Designing a minibinder against Streptomyces TraB

The surface this binder covers on TraB, a conjugal transfer protein from Streptomyces, is a long stretch of neighboring helices. Leucines, alanines and methionines make much of it greasy, with polar and charged side chains scattered among them. The binder has 80 residues and lies along this surface with two helices and their flanking loops.

The target sequence is: MSEIEPYKAPAVPAISTGGGALSFMRLLGSMVTLVGQAVALKEMAHLLKKRMEKDADDHDKISDMCAEAEVEPYFTGLITDAGTALREVANASGELSGAADDLATNAKAFGSAHKTEYQGIYEAVQAAKRRGIRQARPGFYRTR

The starting binder is: VSLRGRKRRPSRLPIPNDPRYRAAQAKLAEQLGWILRSIRVLARDDGEDSRLFVRQAETLIDFALDDYDLDPDAVERLAA

Predicted complex (target, then binder):
């Protein structure tokens, strides 16, 4: 008939209607959670980057002041090395922020693709239940 | 920070191994790999903020691996 055919859909495993609906809603909820956590991480990592860059700059200034005061190069070198380590942390935090931002974007895309692909299957099952209840064909959506 | 030896849980996706999810799963794994790589650098820092962010990122990675059925070995390879 003109019912929503699963004609192009892949074979659906023998999933109960309740089980399929639960799995569908679970993934949508997981997407919201993942996006929220990724955005929070993106923002915190960006702030850490800025703080570490400032601290690294401060170390360079202190090292320069010490060198001008003729402090032995061994000690000014330790200060400069600490600044270098802080810049490595800042760079990693910036990369983390970017990756978290991309993760949030891709999680939204995953959720949208999930909704598009499986919403039609869910609606077809519900519609078949309304039309076909009198026929008692409970296995209609289970087979193949 | 390491995902080696982490057991893979049963898929929570409506259709396990559905090829329609494959491209999105690969992109998520790539981003988790970058996150893992970045927090390995952060873990070298003794700062309290760095340790907090490492733990928060580890929680995010664990959540994503479980709920999106991502391969932890693939994420490790991408972080290398």
């Amino acid at each position: 008939m003109s019912e929503i055919e699963p004609y192009k859909a892949p074979a659906v495993p023998a999933i109960s209607t309740g089980g399929g609906a639960l799995s569908f809603m679970r993934l949508l909820g997981s997407m919201v959670t993942l996006v929220g956590q990724a955005v929070a991480l993106k923002e915190m990592a960006h702030l850490l980057k800025k703080r570490m860059e400032k601290d690294a700059d401060d170390h360079d200034k202190i090292s320069d002041m010490c060198a001008e005061a003729e402090v032995e190069p061994y000690f000014t070198g330790l200060i400069t090395d600490a600044g270098t380590a802080l810049r490595e942390v800042a760079n990693a935090s910036g990369e983390l922020s970017g990756a978290a931002d991309d993760l949030a974007t891709n999680a939204k895309a995953f959720g949208s693709a999930h909704k598009t692909e499986y919403q039609g299957i869910y609606e077809a099952v519900q519609a078949a239940k309304r039309r076909g209840i009198r026929q008692a064909r409970p296995g209609f959506y289970r087979t193949r | 920070v390491s995902l080696r030896g982490r057991k893979r849980r049963p898929s929570r996706l409506p259709i396990p191994n559905d090829p329609r999810y494959r491209a999105a799963q690969a992109k998520l794994a790539e981003q988790l790999g970058w996150i893992l790589r970045s927090i390995r650098v952060l873990a070298r820092d003794d700062g309290e903020d760095s340790r907090l962010f490492v733990r928060q990122a580890e929680t995010l990675i664990d959540f994503a691996l479980d709920d999106y059925d991502l391969d932890p070995d693939a994420v490790e390879r991408l972080a290398a």

All structures and binding effects described here are computed, and none is measured in an experiment. Each variant makes one or two swaps in the template, meaning the best design so far, and is compared with it. Swaps always refer to the binder, and TraB residues are identified as the target's.

What does S38R do in the first helix? Predicted binding is greatly reduced. The small serine rests against target L96, and with arginine there the binder has no reliable placement on the target. A long, charged side chain may be a poor neighbor for that leucine, though there is no dependable structure to confirm it.

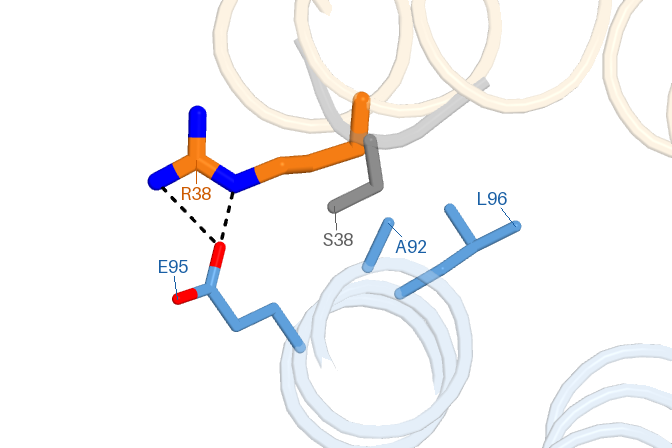
S38R beside target A92, E95 and L96, with the old side chain in gray, the new one in orange and target residues in blue. Throughout, dashed lines are the polar contacts of just the one model drawn; the text follows the consensus of the predictions, so the two can differ.

How does L60Y fare in the second helix? It is computed to be strongly unfavorable. L60 fits among target L34, A38 and L103, a wholly nonpolar set of partners. The variant's binding geometry is uncertain, but a reasonable inference is that this spot has too little room for a tyrosine ring and nothing to offer its hydroxyl.

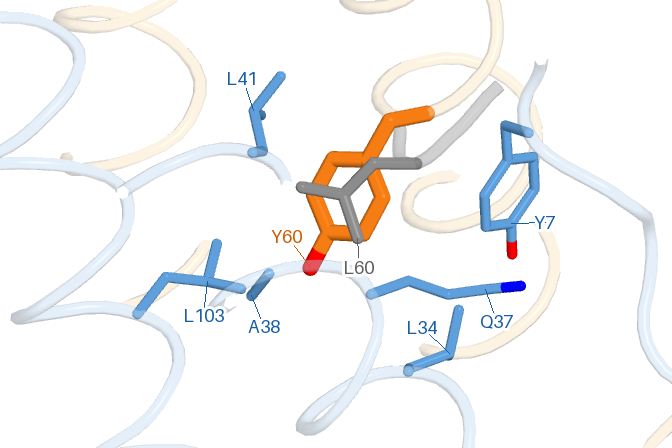
L60Y with target Y7, L34, Q37, A38, L41 and L103.

What about L28Y, in the first helix? This swap is predicted to be very harmful. The leucine lies against target L103, N106, A107 and F110, while the tyrosine variant yields no trustworthy complex. A small alanine among larger residues often leaves a hollow on a helix, and the one at target A107 may suit leucine better than a longer, rigid ring.

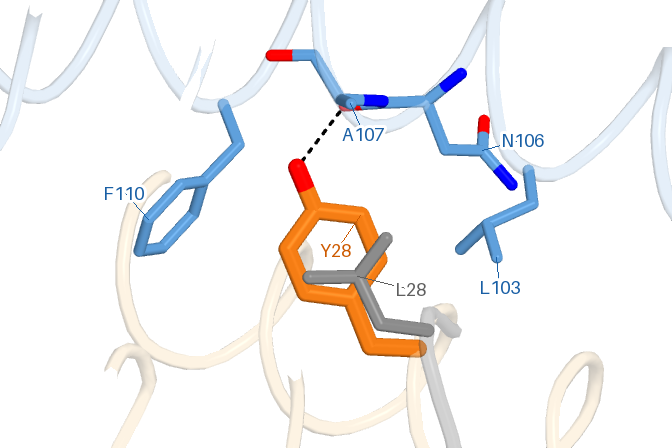
L28Y among target L103, N106, A107 and F110.

What happens when K27H and A57G are made together? Predicted binding is reduced. In the template, K27 leans on target N106 and A57 only grazes target L41; the new contacts cannot be assigned with confidence. Histidine has less reach than lysine, and glycine tends to destabilize helices, so either swap or both could be responsible.

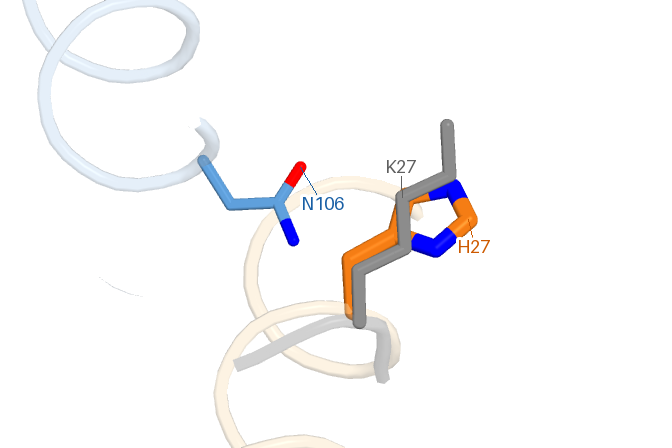
K27H next to target N106.

How does the binder respond to Y68N, in the loop after the second helix? The change is computed to be highly unfavorable. Y68 touches target L27, L34 and F110 and makes a hydrogen bond to the backbone of target M31. The variant has no well-defined bound arrangement. Asparagine can form hydrogen bonds too, but it is probably too short and polar to stand in for a ring that bridges three hydrophobic residues.

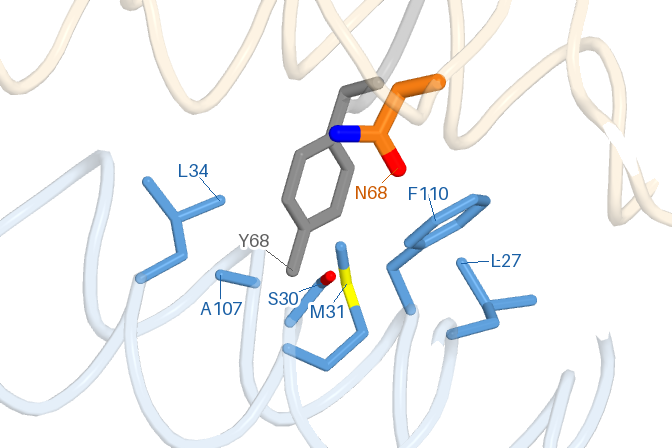
Y68N with target L27, S30, M31, L34, A107 and F110.

Does I35L, in the first helix, make a difference? Predicted binding is sharply reduced. I35 sits against target L96 and A99, and with leucine the binder's position becomes uncertain. The two side chains have the same atoms and differ in where they branch, which suggests that shape matters here as well as greasiness.

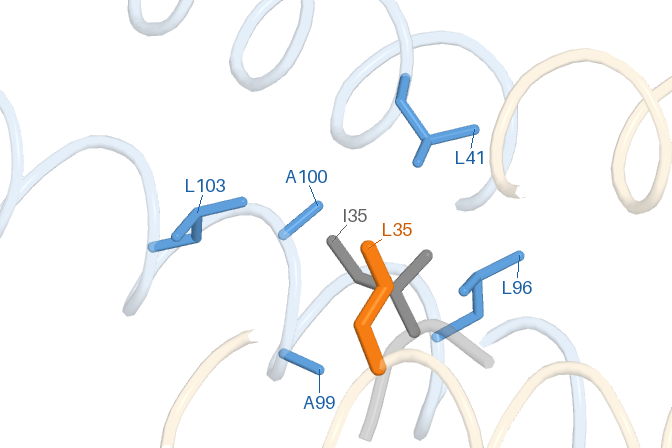
I35L with target L41, L96, A99, A100 and L103.

What comes of pairing D18T with Y21H, where the leading loop enters the first helix? Predicted binding is greatly improved, and this variant becomes the template. Before the swaps, D18 hydrogen-bonds to target Y118, while Y21 contacts target F110, H114 and Y118. Afterward, both T18 and H21 rest on target E117 instead of Y118, and H21 keeps the contact with target F110 and the hydrogen bond to target H114.

Nearby, binder P16 gains a contact with target H114 and binder R20 with target T116, while the distant binder D67 loses its packing against target S30. Removing a negative charge near target E117 may help, as may a smaller ring that lets the loop settle. Because the swaps arrive together, neither can take the credit alone.

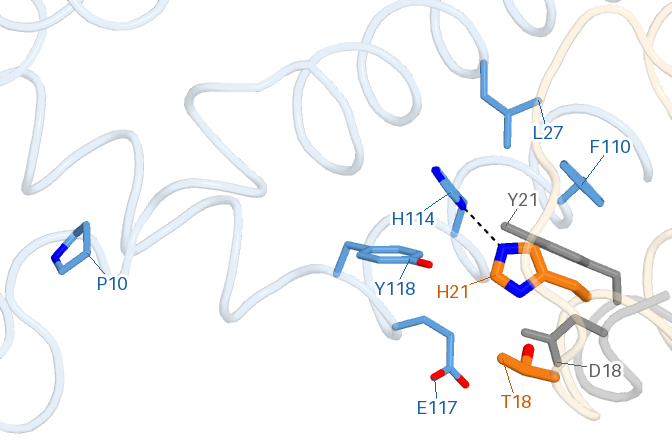
Y21H and D18T with target P10, L27, F110, H114, E117 and Y118.

What do Q25L and K27L do to the first helix of this new template? Together they are predicted to be very harmful. L25 lies against target F110, which glutamine only brushes, and L27 keeps the lysine's contact with target N106. Binder Y68 even adds a hydrogen bond to target S30. These contacts do not explain the loss, although placing greasy side chains at partly exposed positions could carry a cost.

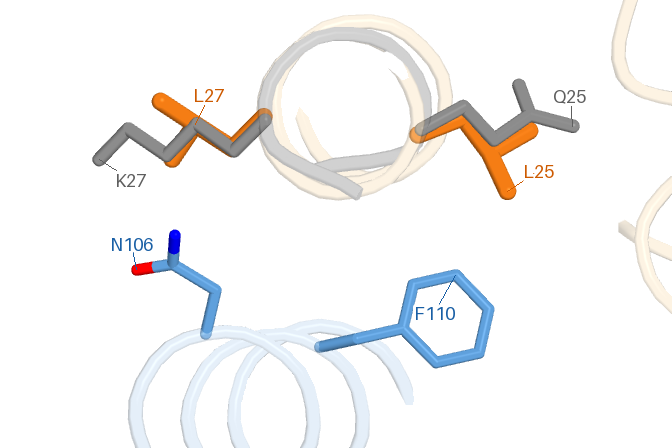
K27L and Q25L beside target N106 and F110.

And Q25T on its own? It is computed to be unfavorable. Threonine, like glutamine, makes only glancing contact with target F110. Elsewhere, binder R20 loses target T116 and binder Y68 loses its hydrogen bond to the backbone of target M31. Threonine is less suited to a helix than glutamine, so the effect may travel through a small shift in the binder.

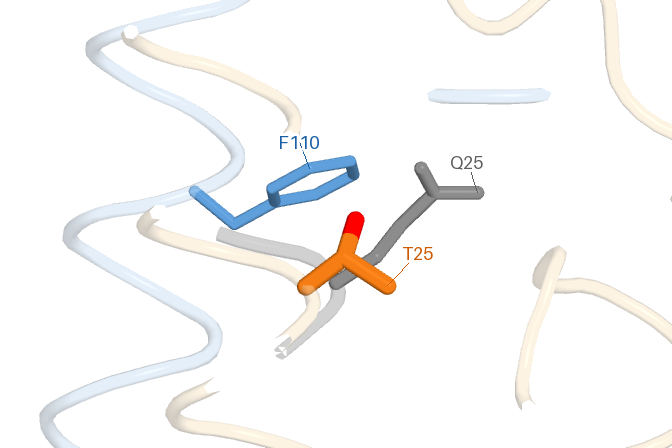
Q25T next to target F110.

What is the effect of S38W? Predicted binding is improved, and the swap is carried forward. Serine reaches only target L96, whereas tryptophan spreads over target A92, E95 and L96. Binder L42 also gains target L48 and V89, and binder F53 trades target L48 for L41. Since arginine fares badly at position 38 in the starting design, the benefit seems to come from a broad, uncharged ring more than from size alone.

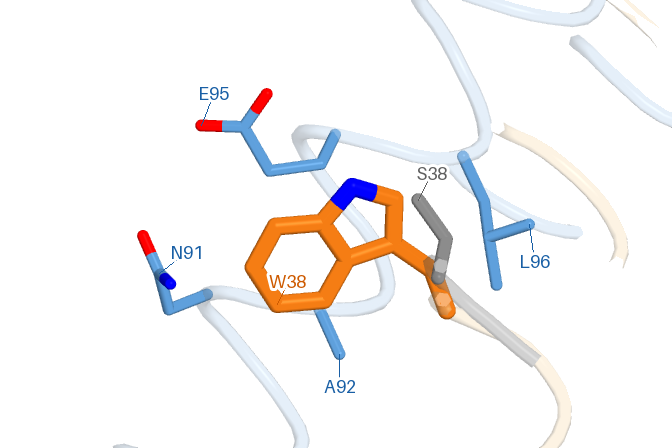
S38W with target N91, A92, E95 and L96.

How does F53T play out in the second helix? It is predicted to be helpful and joins the template. Phenylalanine contacts target L41, M44, A45 and L96; threonine keeps target M44 and A45 and picks up L48. Meanwhile, binder I35 reaches target L41 and binder L42 loses target L96. One reading is that the ring crowds the space between the helices, and a smaller residue lets its neighbors fit better.

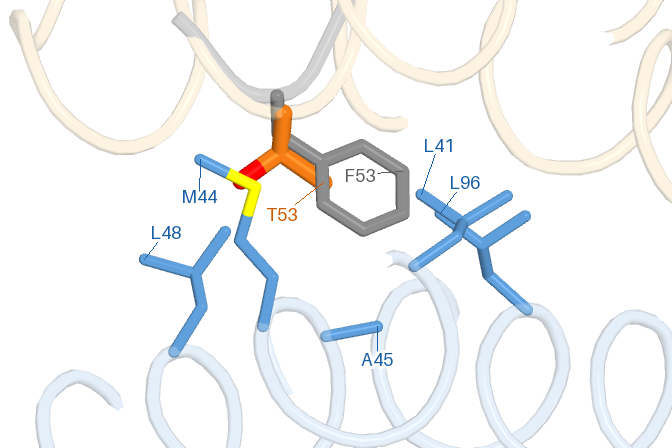
F53T with target L41, M44, A45, L48 and L96.

With T53 in place, what does the reversal W38S do? Predicted binding is essentially unchanged, so the template keeps W38. Serine gives up target A92 and E95 while retaining L96. Binder I35 loses target L41, and binder L28 gains target L103. The advantage of tryptophan apparently depends on its surroundings, since it shows with phenylalanine at position 53 and fades with threonine.

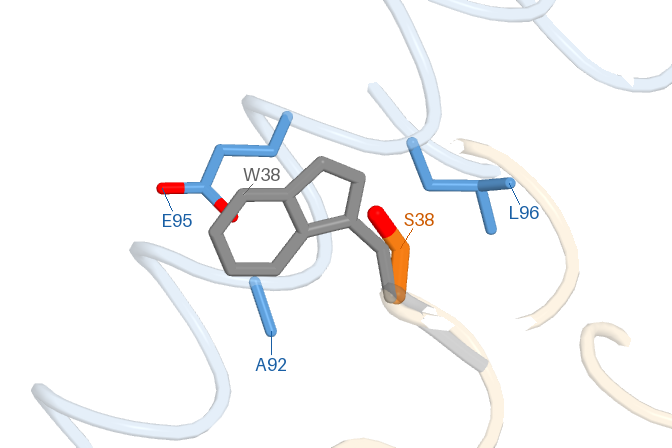
W38S beside target A92, E95 and L96.

What follows from I35R? The swap is computed to be strongly unfavorable. In this template, I35 is surrounded by target L41, L96, A99 and L103. Arginine keeps target L96 and A99 and hydrogen-bonds to the latter's backbone, but lets go of the other two leucines. Binder Q31 and L32 also lose target D102 and L103, respectively. Binder Q56 gains contacts with target Q37 and A40, but these seem a poor return for pushing a charge into a hydrophobic cluster.

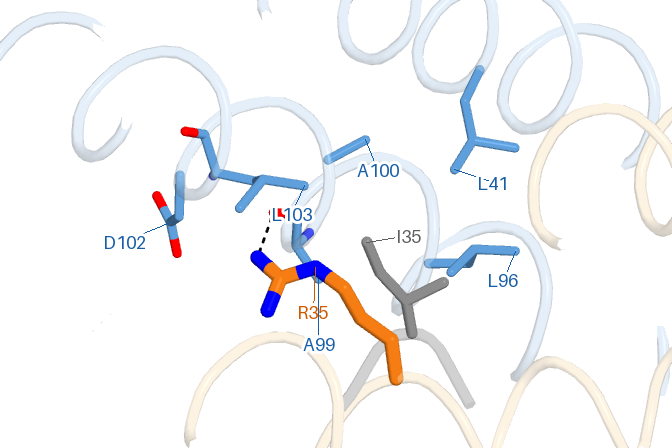
I35R with target L41, L96, A99, A100, D102 and L103.

How do S50E and F63H fare together in the second helix? The pair is predicted to be harmless but brings no clear gain, and the template stays. E50 rests on target L48, which serine only skims. H63 keeps the phenylalanine's contacts with target S30, T33 and L34 and adds hydrogen bonds to target S30 and Q37. Losses elsewhere, including binder D45 on target V89 and binder T53 on target L48, may offset these additions. New hydrogen bonds also often just replace bonds to water.

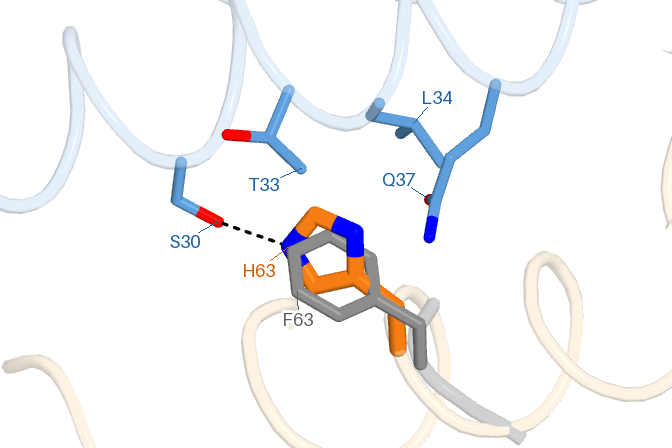
F63H with target S30, T33, L34 and Q37.

What does the charge reversal R12E do in the leading loop? It leaves predicted binding about the same and is not kept. R12 has a backbone hydrogen bond with target R26, whereas E12 hardly meets that residue. Opposite charges might be expected to attract, but in a loop that is probably mobile and wet, the pairing appears to be worth little.

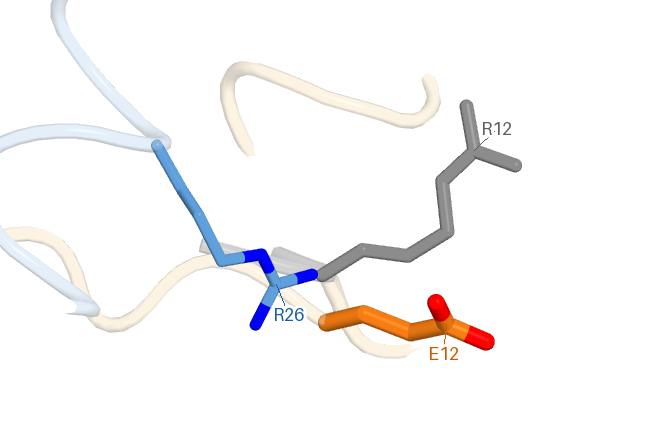
R12E near target R26.

Where does H21F leave the design? It is computed to be roughly neutral, and H21 stays. Histidine touches target F110, H114 and E117 and hydrogen-bonds to H114, while phenylalanine keeps only target F110. Among other shifts, binder P16 loses target H114 and binder Q56 gains a hydrogen bond to the backbone of target Q37. The histidine's hydrogen bond therefore looks dispensable, and it is unlikely to explain the earlier gain from D18T with Y21H.

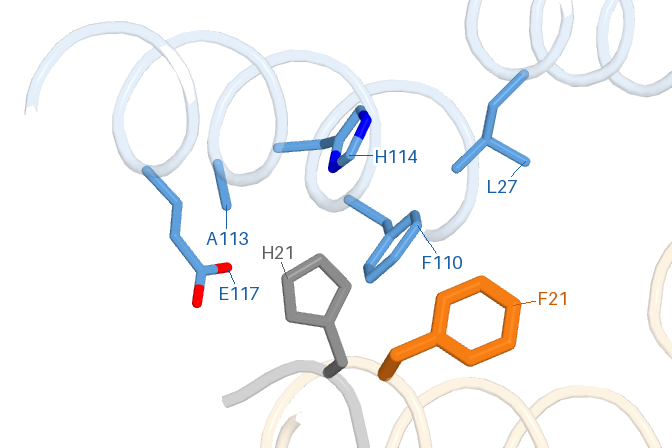
H21F with target L27, F110, A113, H114 and E117.

Does R20K, near the start of the first helix, change anything? Predicted binding is nearly unchanged, and the template retains arginine. R20 lies against target A113 and E117 and forms a salt bridge with the glutamate, while lysine merely grazes target A113. Binder T18 and H21 also lose packing against target E117 and H114, respectively. The salt bridge seems to contribute little, as is common for charge pairs exposed to water.

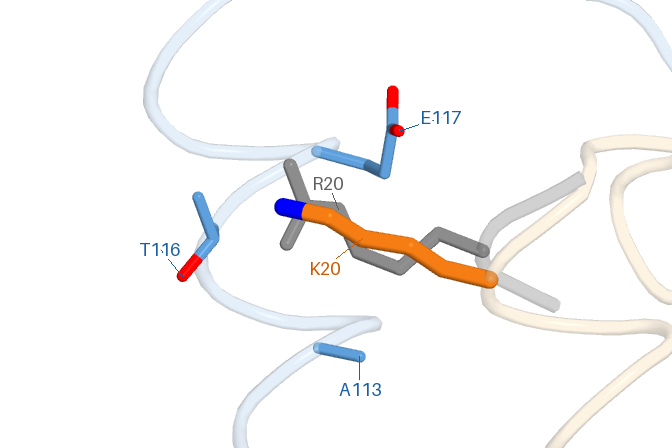
R20K with target A113, T116 and E117.

The best design overall carries D18T, Y21H, S38W and F53T. Its predicted binding is greatly improved over the start, and its interface is modelled with confidence.

Its sequence is: VSLRGRKRRPSRLPIPNTPRHRAAQAKLAEQLGWILRWIRVLARDDGEDSRLTVRQAETLIDFALDDYDLDPDAVERLAA

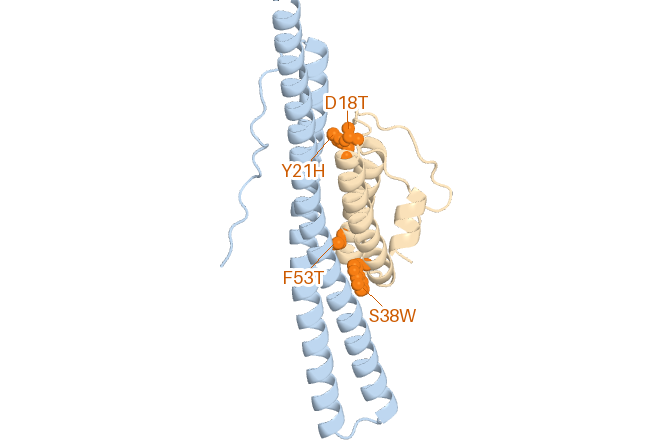
The whole final complex, with the target in pale blue, the binder in pale orange and side chains that differ from the start as orange spheres.

Against this target, the predictions favor a closely fitted hydrophobic core. They call for leucine at binder position 28, by target A107 and F110; isoleucine at 35, among target L41, L96, A99 and L103; and leucine at 60, by target L34 and L103. At binder position 68 they favor a tyrosine that spans target L27, L34 and F110. Tyrosine at 28 or 60, leucine or arginine at 35, and asparagine at 68 are all predicted to be very harmful.

Around that core, the predictions favor threonine over phenylalanine at binder position 53, and threonine at 18 together with histidine at 21, where phenylalanine serves about as well. Position 38 takes tryptophan, or serine once T53 is present, while arginine is disfavored there. Q25, K27 and A57 are best left alone, although the last two are only changed in paired swaps. Positions 12, 20, 50 and 63 tolerate the polar or charged replacements tried, with no clear gain. Overall, predicted binding to this face of TraB appears to depend more on side chains of fitting shape than on extra hydrogen bonds or charge pairs.